# Shaping a nanobody against a Dietzia timorensis esterase

The target is a putative esterase from Dietzia timorensis, and the sequence used may be a single domain of it. The modelled site spans helical surfaces, neighbouring strands and loops, and mixes hydrophobic, polar and charged side chains.

Target sequence: MDDRVRQEFLEMTKNTENLGSTLGFEYVEAGPDSVVIDVPVTAKLHQPVGIVHGGVYAAIAEEVASVAGQTWLGDRGNVVGVNNNTDFLRSVSEGTLRAVGTPIHRGRSQQLWRVEISDASGRVLATSQVRLANLTPKA

The binder is a nanobody of 115 residues, with three variable loops (CDR1, CDR2 and CDR3) on a framework.

Starting design: QVQLVESGGGLVQAGGSLRLSCAASGFFLIPYVVYWYRQAPGKEREWVAAIAVLYNITEYADSVKGRFTISRDNAKNTVYLQMNSLKPEDTAVYYCYVYRRGDYWGQGTQVTVSA

Modelled complex:
Amino acid sequence: MDDRVRQEFLEMTKNTENLGSTLGFEYVEAGPDSVVIDVPVTAKLHQPVGIVHGGVYAAIAEEVASVAGQTWLGDRGNVVGVNNNTDFLRSVSEGTLRAVGTPIHRGRSQQLWRVEISDASGRVLATSQVRLANLTPKA
Amino acid sequence: QVQLVESGGGLVQAGGSLRLSCAASGFFLIPYVVYWYRQAPGKEREWVAAIAVLYNITEYADSVKGRFTISRDNAKNTVYLQMNSLKPEDTAVYYCYVYRRGDYWGQGTQVTVSA
């Protein structure tokens, strides 16, 4: 039993595709007070007309907030997403997206993170608030 | 300029302890799983321990469970392997490893445990 769980952990975490690797997330900064990722725009990110799909921005925001919130919470528990509200402000078809996550609120039971996604010139393409719940282990 | 650098290896008598370090430069460890592997002369490289850095979830090979402890210090962007109750069969070159758009291995650090 223990060996099977250990093997599944190793297989799931080693060379395993996930949404971040699929969408090309590249971490620039990853800490408890800030997470910054770059996402190069490729054809895989386009919607059928050729601009970046709106869902990509929501996925980026969820990733950034979840990593930042979990980093801040540390060993006290695990975070789970509760709500992701992403506003789409400007379209692009190429270049690199930069997402910056910063905290709005970090409490005992919940967190709220702002994620702002910009192009290389600094124009804001999307802005998000992501709410997380802090799940703490029971004694 | 992405690097993993191991340190802390050396010669120790059976029953002794060593602490290995794996420091990352050029990228942050937090989003990744860091693995320790080892390779004894004439043998295949084998897995020793792993840590999902963000979640602090750890796993160990049966041969080291209870004797080795993997940990991290996110402020130093470093993962550690504390090796206690060392045995001659722990003698090997120890490598840290991360999968990040490809395989990244450190250069290795020699651990030698004398009888």

Residues are numbered sequentially along each chain, not by an antibody scheme. All structures and effects on binding are estimated by computer, not measured. Each trial mutates the running best, initially the starting design, and is compared with it.

## CDR1 and CDR2 against the helices and strands

Trial 1. What follows from mutating Glu59 to Tyr in CDR2?

Result: Predicted binding is about the same, and the starting design stays. Glu59 lies against the target's Arg6 and Phe9, whereas the tyrosine finds no steady partner. The pose shifts, and the binder's Tyr35 and Tyr37 lose their hydrogen bonds to target Lys14, which suggests that those bonds are dispensable.

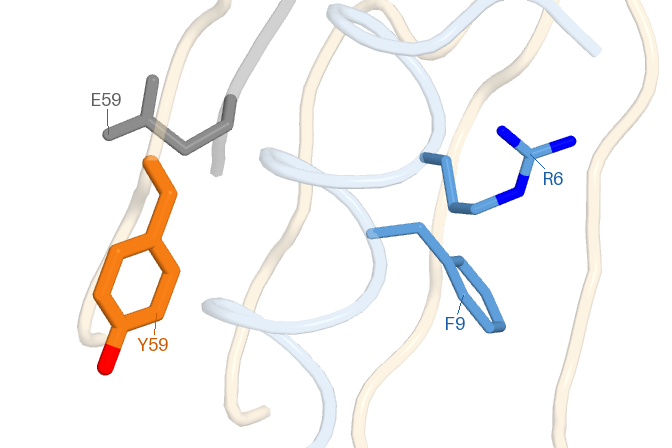
Glu59 to Tyr beside target Arg6 and Phe9, with the old side chain gray, the new one orange and target residues blue. In every panel, a dashed line is a polar contact in that particular model; the description keeps to bonds found in a majority of the models.

Trial 2. How does the design fare with Phe28 to Met and Pro31 to Leu, both in CDR1?

Result: It is a poorer predicted binder and is dropped. In the running best, Phe28 rests on the target's Val28, Glu29 and Ala30, and Pro31 on its Tyr27. The mutant cannot be placed with confidence, so its contacts are unknown. Losing proline's rigidity may loosen the loop, but neither mutation is tested alone.

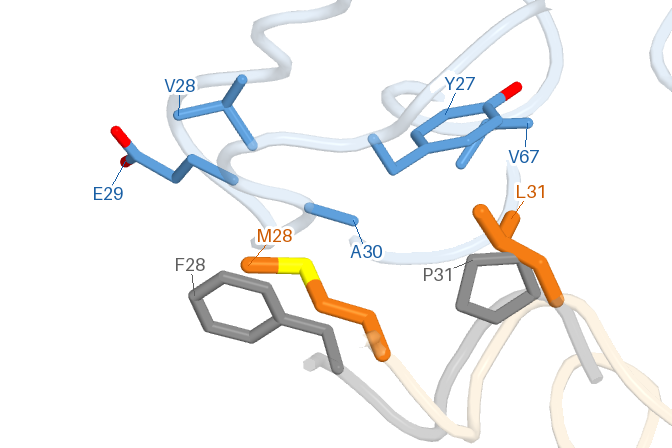
Phe28 to Met and Pro31 to Leu, with target Tyr27, Val28, Glu29, Ala30 and Val67.

Trial 3. What is the effect of Tyr35 to Glu in CDR1?

Result: This mutation is predicted to stabilize the complex and is carried forward. The tyrosine hydrogen-bonds to target Thr13 and the backbone of Lys14. In a shifted pose, the glutamate instead forms a salt bridge with target Arg6.

The binder's Val33 gains contact with target Phe9 and Asn15, including a hydrogen bond from its backbone to Asn15. Meanwhile, binder Tyr37 lets go of target Lys14, and binder Trp47 of target Leu10. Pairing a carboxylate with the positive arginine plausibly drives the gain, though the new pose may contribute.

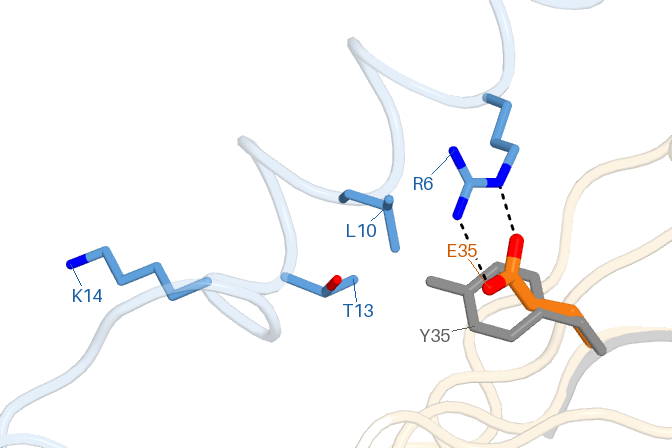
Tyr35 to Glu, with target Arg6, Leu10, Thr13 and Lys14.

Trial 4. What does Leu54 to Trp do in CDR2?

Result: It is expected to reduce affinity, so leucine stays. Leu54 nestles against the target's helical Val67, Gln70 and Thr71. Tryptophan keeps Val67 and reaches Ser66 but loses Gln70 and Thr71, suggesting that its broad ring fits this patch less well. Elsewhere, binder Ile30 moves from target Ala30 to Tyr27, and binder Val33 leaves target Asn15.

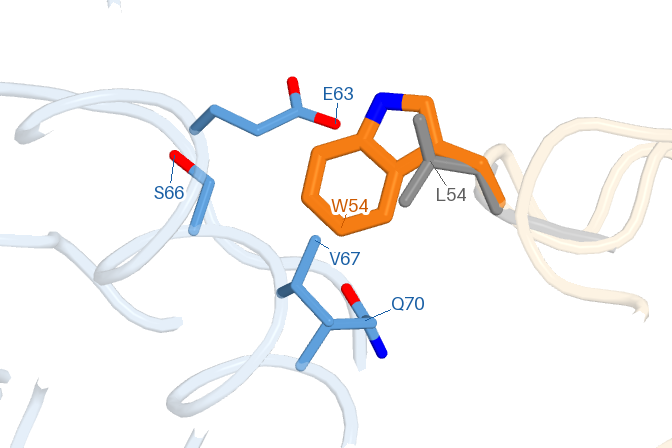
Leu54 to Trp, with the old binder overlaid on the new pose and target Glu63, Ser66, Val67 and Gln70 drawn.

## The three loops around the target's N-terminal region and strands

Trial 5. How does Tyr99 to Ser in CDR3 compare?

Result: Predicted affinity is essentially unchanged, and the mutation is not kept. The tyrosine only grazes target Asn15, and serine makes no lasting contact. The hydrogen bond from binder Val33 to Asn15 also disappears, so neither it nor the ring seems to contribute much.

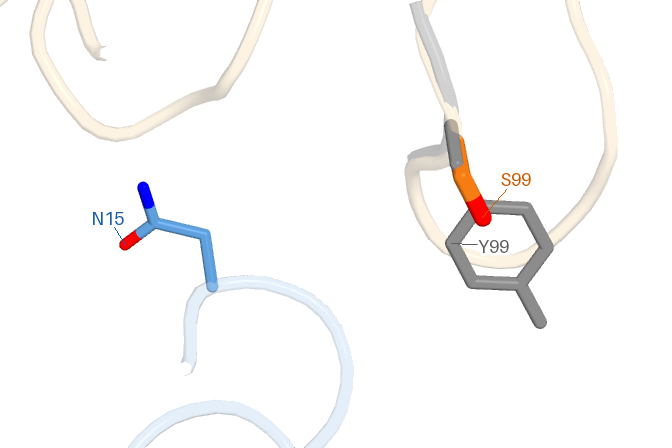
Tyr99 to Ser beside target Asn15.

Trial 6. What comes of Glu35 to Tyr in CDR1 together with Ile57 to Pro in CDR2?

Result: The pair is predicted to destabilize the complex greatly and is discarded. No reliable pose emerges. Tyrosine cannot form the salt bridge that Glu35 makes with target Arg6. Proline replaces an isoleucine resting on target Phe9 and may also distort the backbone, so the loss cannot be assigned to either mutation alone.

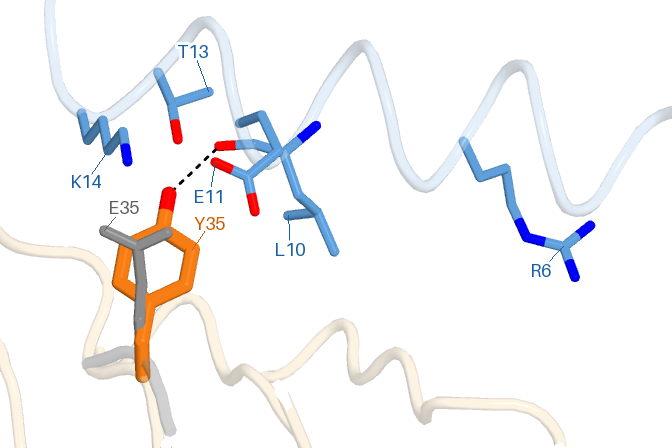
Glu35 to Tyr, with target Arg6, Leu10, Glu11, Thr13 and Lys14.

Trial 7. What happens with Glu35 to Asp in CDR1?

Result: The design is an equally good predicted binder, and Glu35 stays. Although shorter, aspartate still lies against target Arg6 and forms the salt bridge, while the hydrogen bond from binder Val33 to target Asn15 is lost. Both acids work, which supports the inference that negative charge matters here more than length.

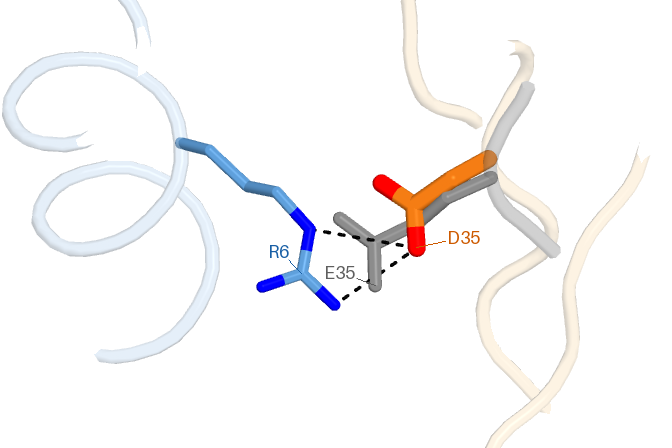
Glu35 to Asp beside target Arg6.

Trial 8. How does the complex respond to Phe28 to His in CDR1 with Ala50 to Leu in CDR2?

Result: These mutations are expected to reduce affinity sharply and are dropped. Beforehand, Phe28 covers target residues Val28 to Ala30, and the small Ala50 touches target Phe9. Afterwards, the pose is too uncertain to interpret. Leucine could crowd Phe9, but the histidine may be responsible instead or as well.

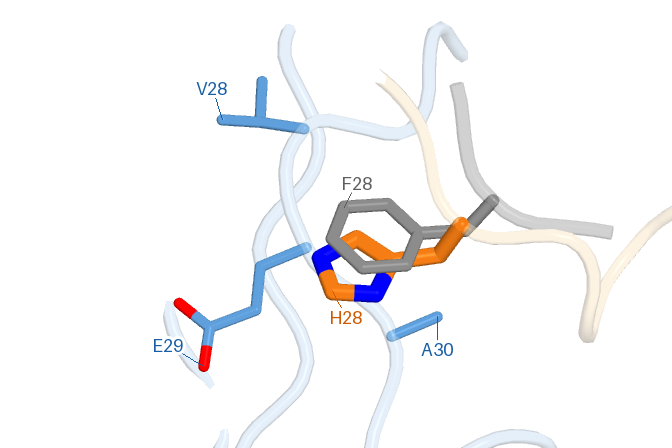
Phe28 to His, with target Val28, Glu29 and Ala30.

Trial 9. What is the effect of Arg100 to Lys in CDR3?

Result: Predicted stability holds level, and arginine stays. It only brushes target Tyr27, and lysine has no consistent partner. The swap preserves charge at the fringe of the interface, where there is probably little to gain or lose.

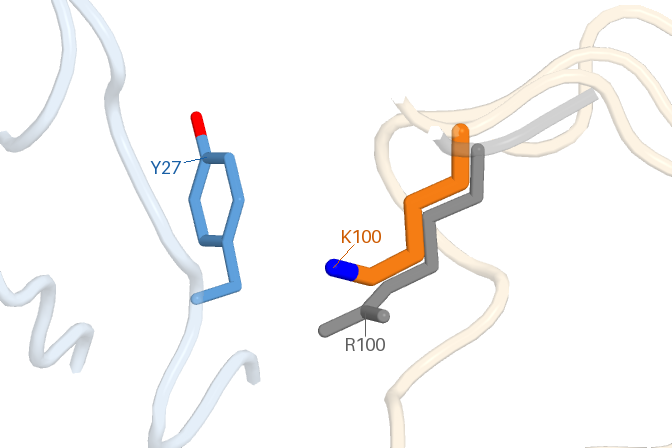
Arg100 to Lys near target Tyr27.

Trial 10. What does Thr58 to Val do in CDR2?

Result: It leaves expected affinity about where it is and is not adopted. The two similarly shaped side chains both make only glancing contact with target Phe9. Trading a hydroxyl for a methyl presumably buries little extra hydrophobic surface.

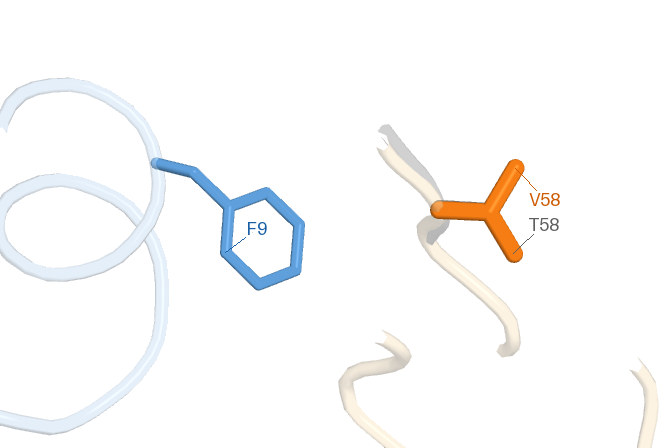
Thr58 to Val near target Phe9.

Trial 11. How does the design fare with Tyr97 to Gln and Arg101 to Lys, both in CDR3?

Result: It is a better predicted binder and becomes the running best. Tyr97 has marginal contact with target Arg6, and glutamine has no steady contact. Arg101 forms a salt bridge with target Glu26, which lysine only skims in this model. The contacts do not explain the gain, and neither mutation can be credited alone.

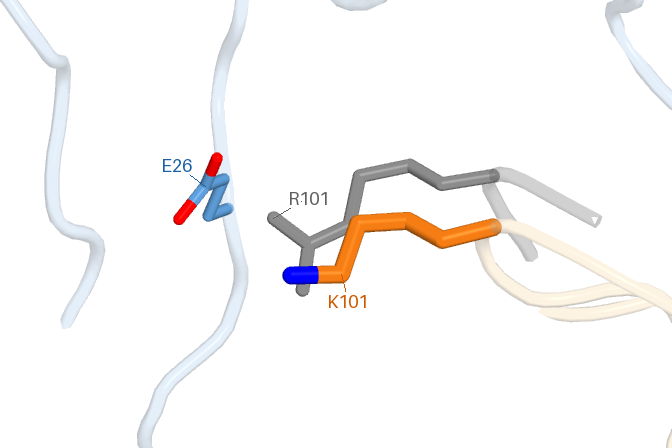
Arg101 to Lys beside target Glu26.

Trial 12. What follows from Phe28 to Ser in CDR1?

Result: This mutation is expected to enhance affinity and is kept. Phenylalanine spreads over the target's Val28, Glu29 and Ala30. Serine touches only Ala30 but hydrogen-bonds to its backbone. A small polar side chain may suit this exposed piece of strand better than a large ring. The earlier methionine and histidine came with other mutations, so they cannot settle the point.

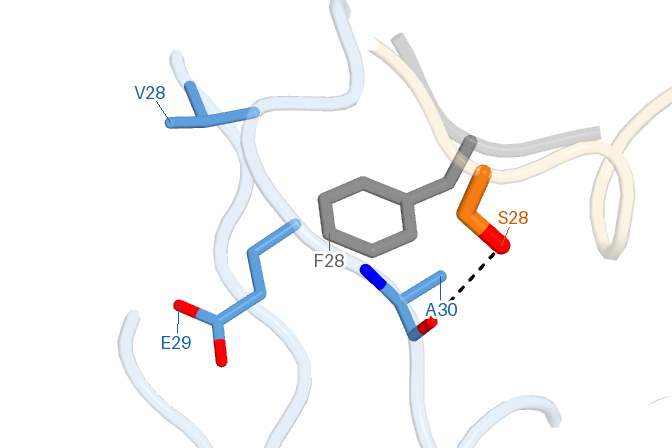
Phe28 to Ser, with target Val28, Glu29 and Ala30.

Trial 13. What happens with Tyr99 to Lys in CDR3?

Result: The complex is predicted to be about as stable as before, and tyrosine stays. Neither side chain holds a contact with the target, so the added charge has no evident partner. As with serine, this position appears tolerant.

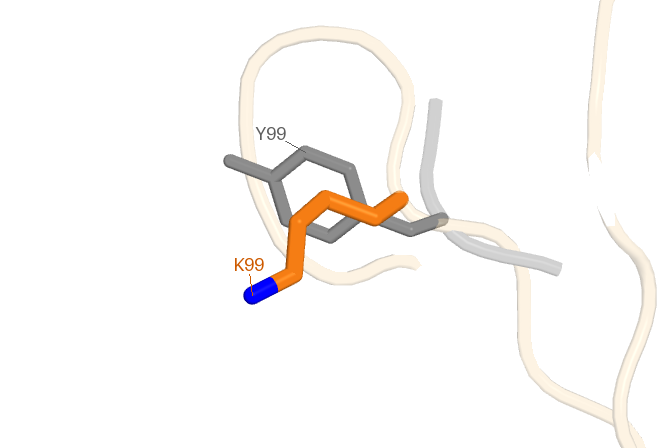
Tyr99 to Lys, with no target residue near enough to be drawn.

Trial 14. How does Ile57 to Leu in CDR2 compare?

Result: Expected affinity hardly moves, so isoleucine is retained. Ile57 now sits against target Phe9 and Thr13, and leucine keeps only Phe9. Binder Val33 also loses touch with Phe9. Either aliphatic shape seems adequate beside that ring.

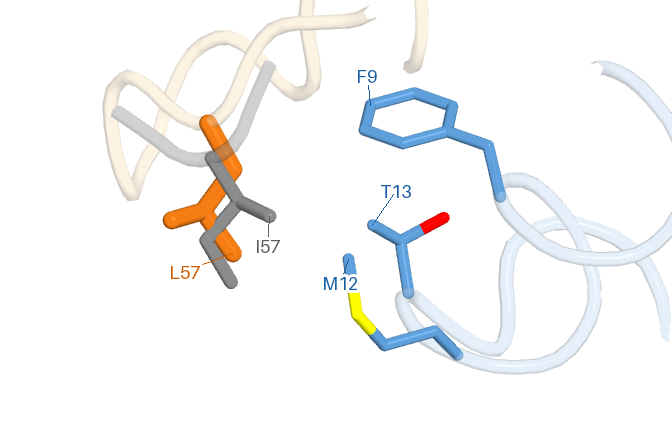
Ile57 to Leu, with target Phe9, Met12 and Thr13.

Trial 15. What comes of Tyr32 to Phe in CDR1?

Result: Predicted binding is comparable, and the running best stands. Tyrosine makes faint contact with target Tyr27, and phenylalanine makes none that persists. The hydroxyl appears to add little.

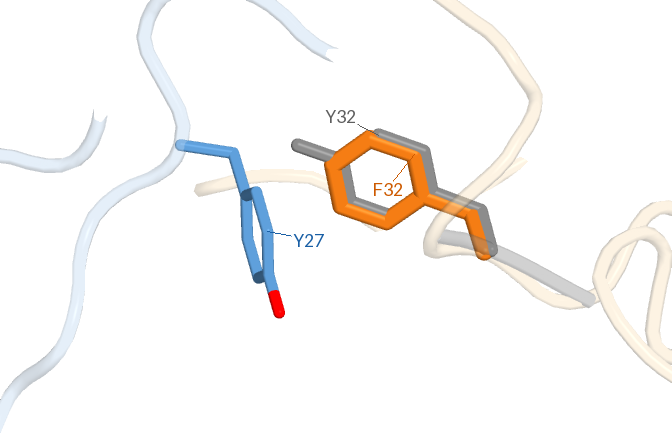
Tyr32 to Phe near target Tyr27.

## The whole interface

The overall best design comes from trial 12 and carries Phe28 to Ser, Tyr35 to Glu, Tyr97 to Gln and Arg101 to Lys. It is a far better predicted binder than the start, with a moderately confident interface. In this model, Lys101 does form a salt bridge with target Glu26.

Final design: QVQLVESGGGLVQAGGSLRLSCAASGFSLIPYVVEWYRQAPGKEREWVAAIAVLYNITEYADSVKGRFTISRDNAKNTVYLQMNSLKPEDTAVYYCQVYRKGDYWGQGTQVTVSA

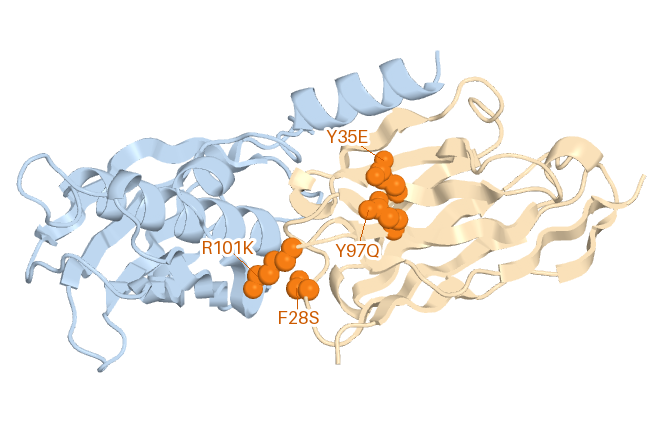
The final complex, with the target pale blue, the binder pale orange and side chains that differ from the start as orange spheres.

## What this target wants from a binder

The predictions favor an acid, Glu or Asp, at binder position 35 to pair with target Arg6, and serine at 28 to hydrogen-bond to the backbone of target Ala30. They favor leucine at 54 against target Val67, Gln70 and Thr71, and accept Ile or Leu at 57 against target Phe9. Gln97 and Lys101 are supported only as a pair.

The modelled interface also uses the binder's Val33 and Ala50 on target Phe9, Pro31 on target Tyr27, and a salt bridge from framework Arg72 to target Asp75, though none is tested alone. Binder positions 32, 58, 59, 99 and 100 tolerate the substitutions tried.

The predictions argue against tryptophan at 54 and a return to tyrosine at 35. They also disfavor Met28 with Leu31, Tyr35 with Pro57, and His28 with Leu50, without showing how much each partner is to blame.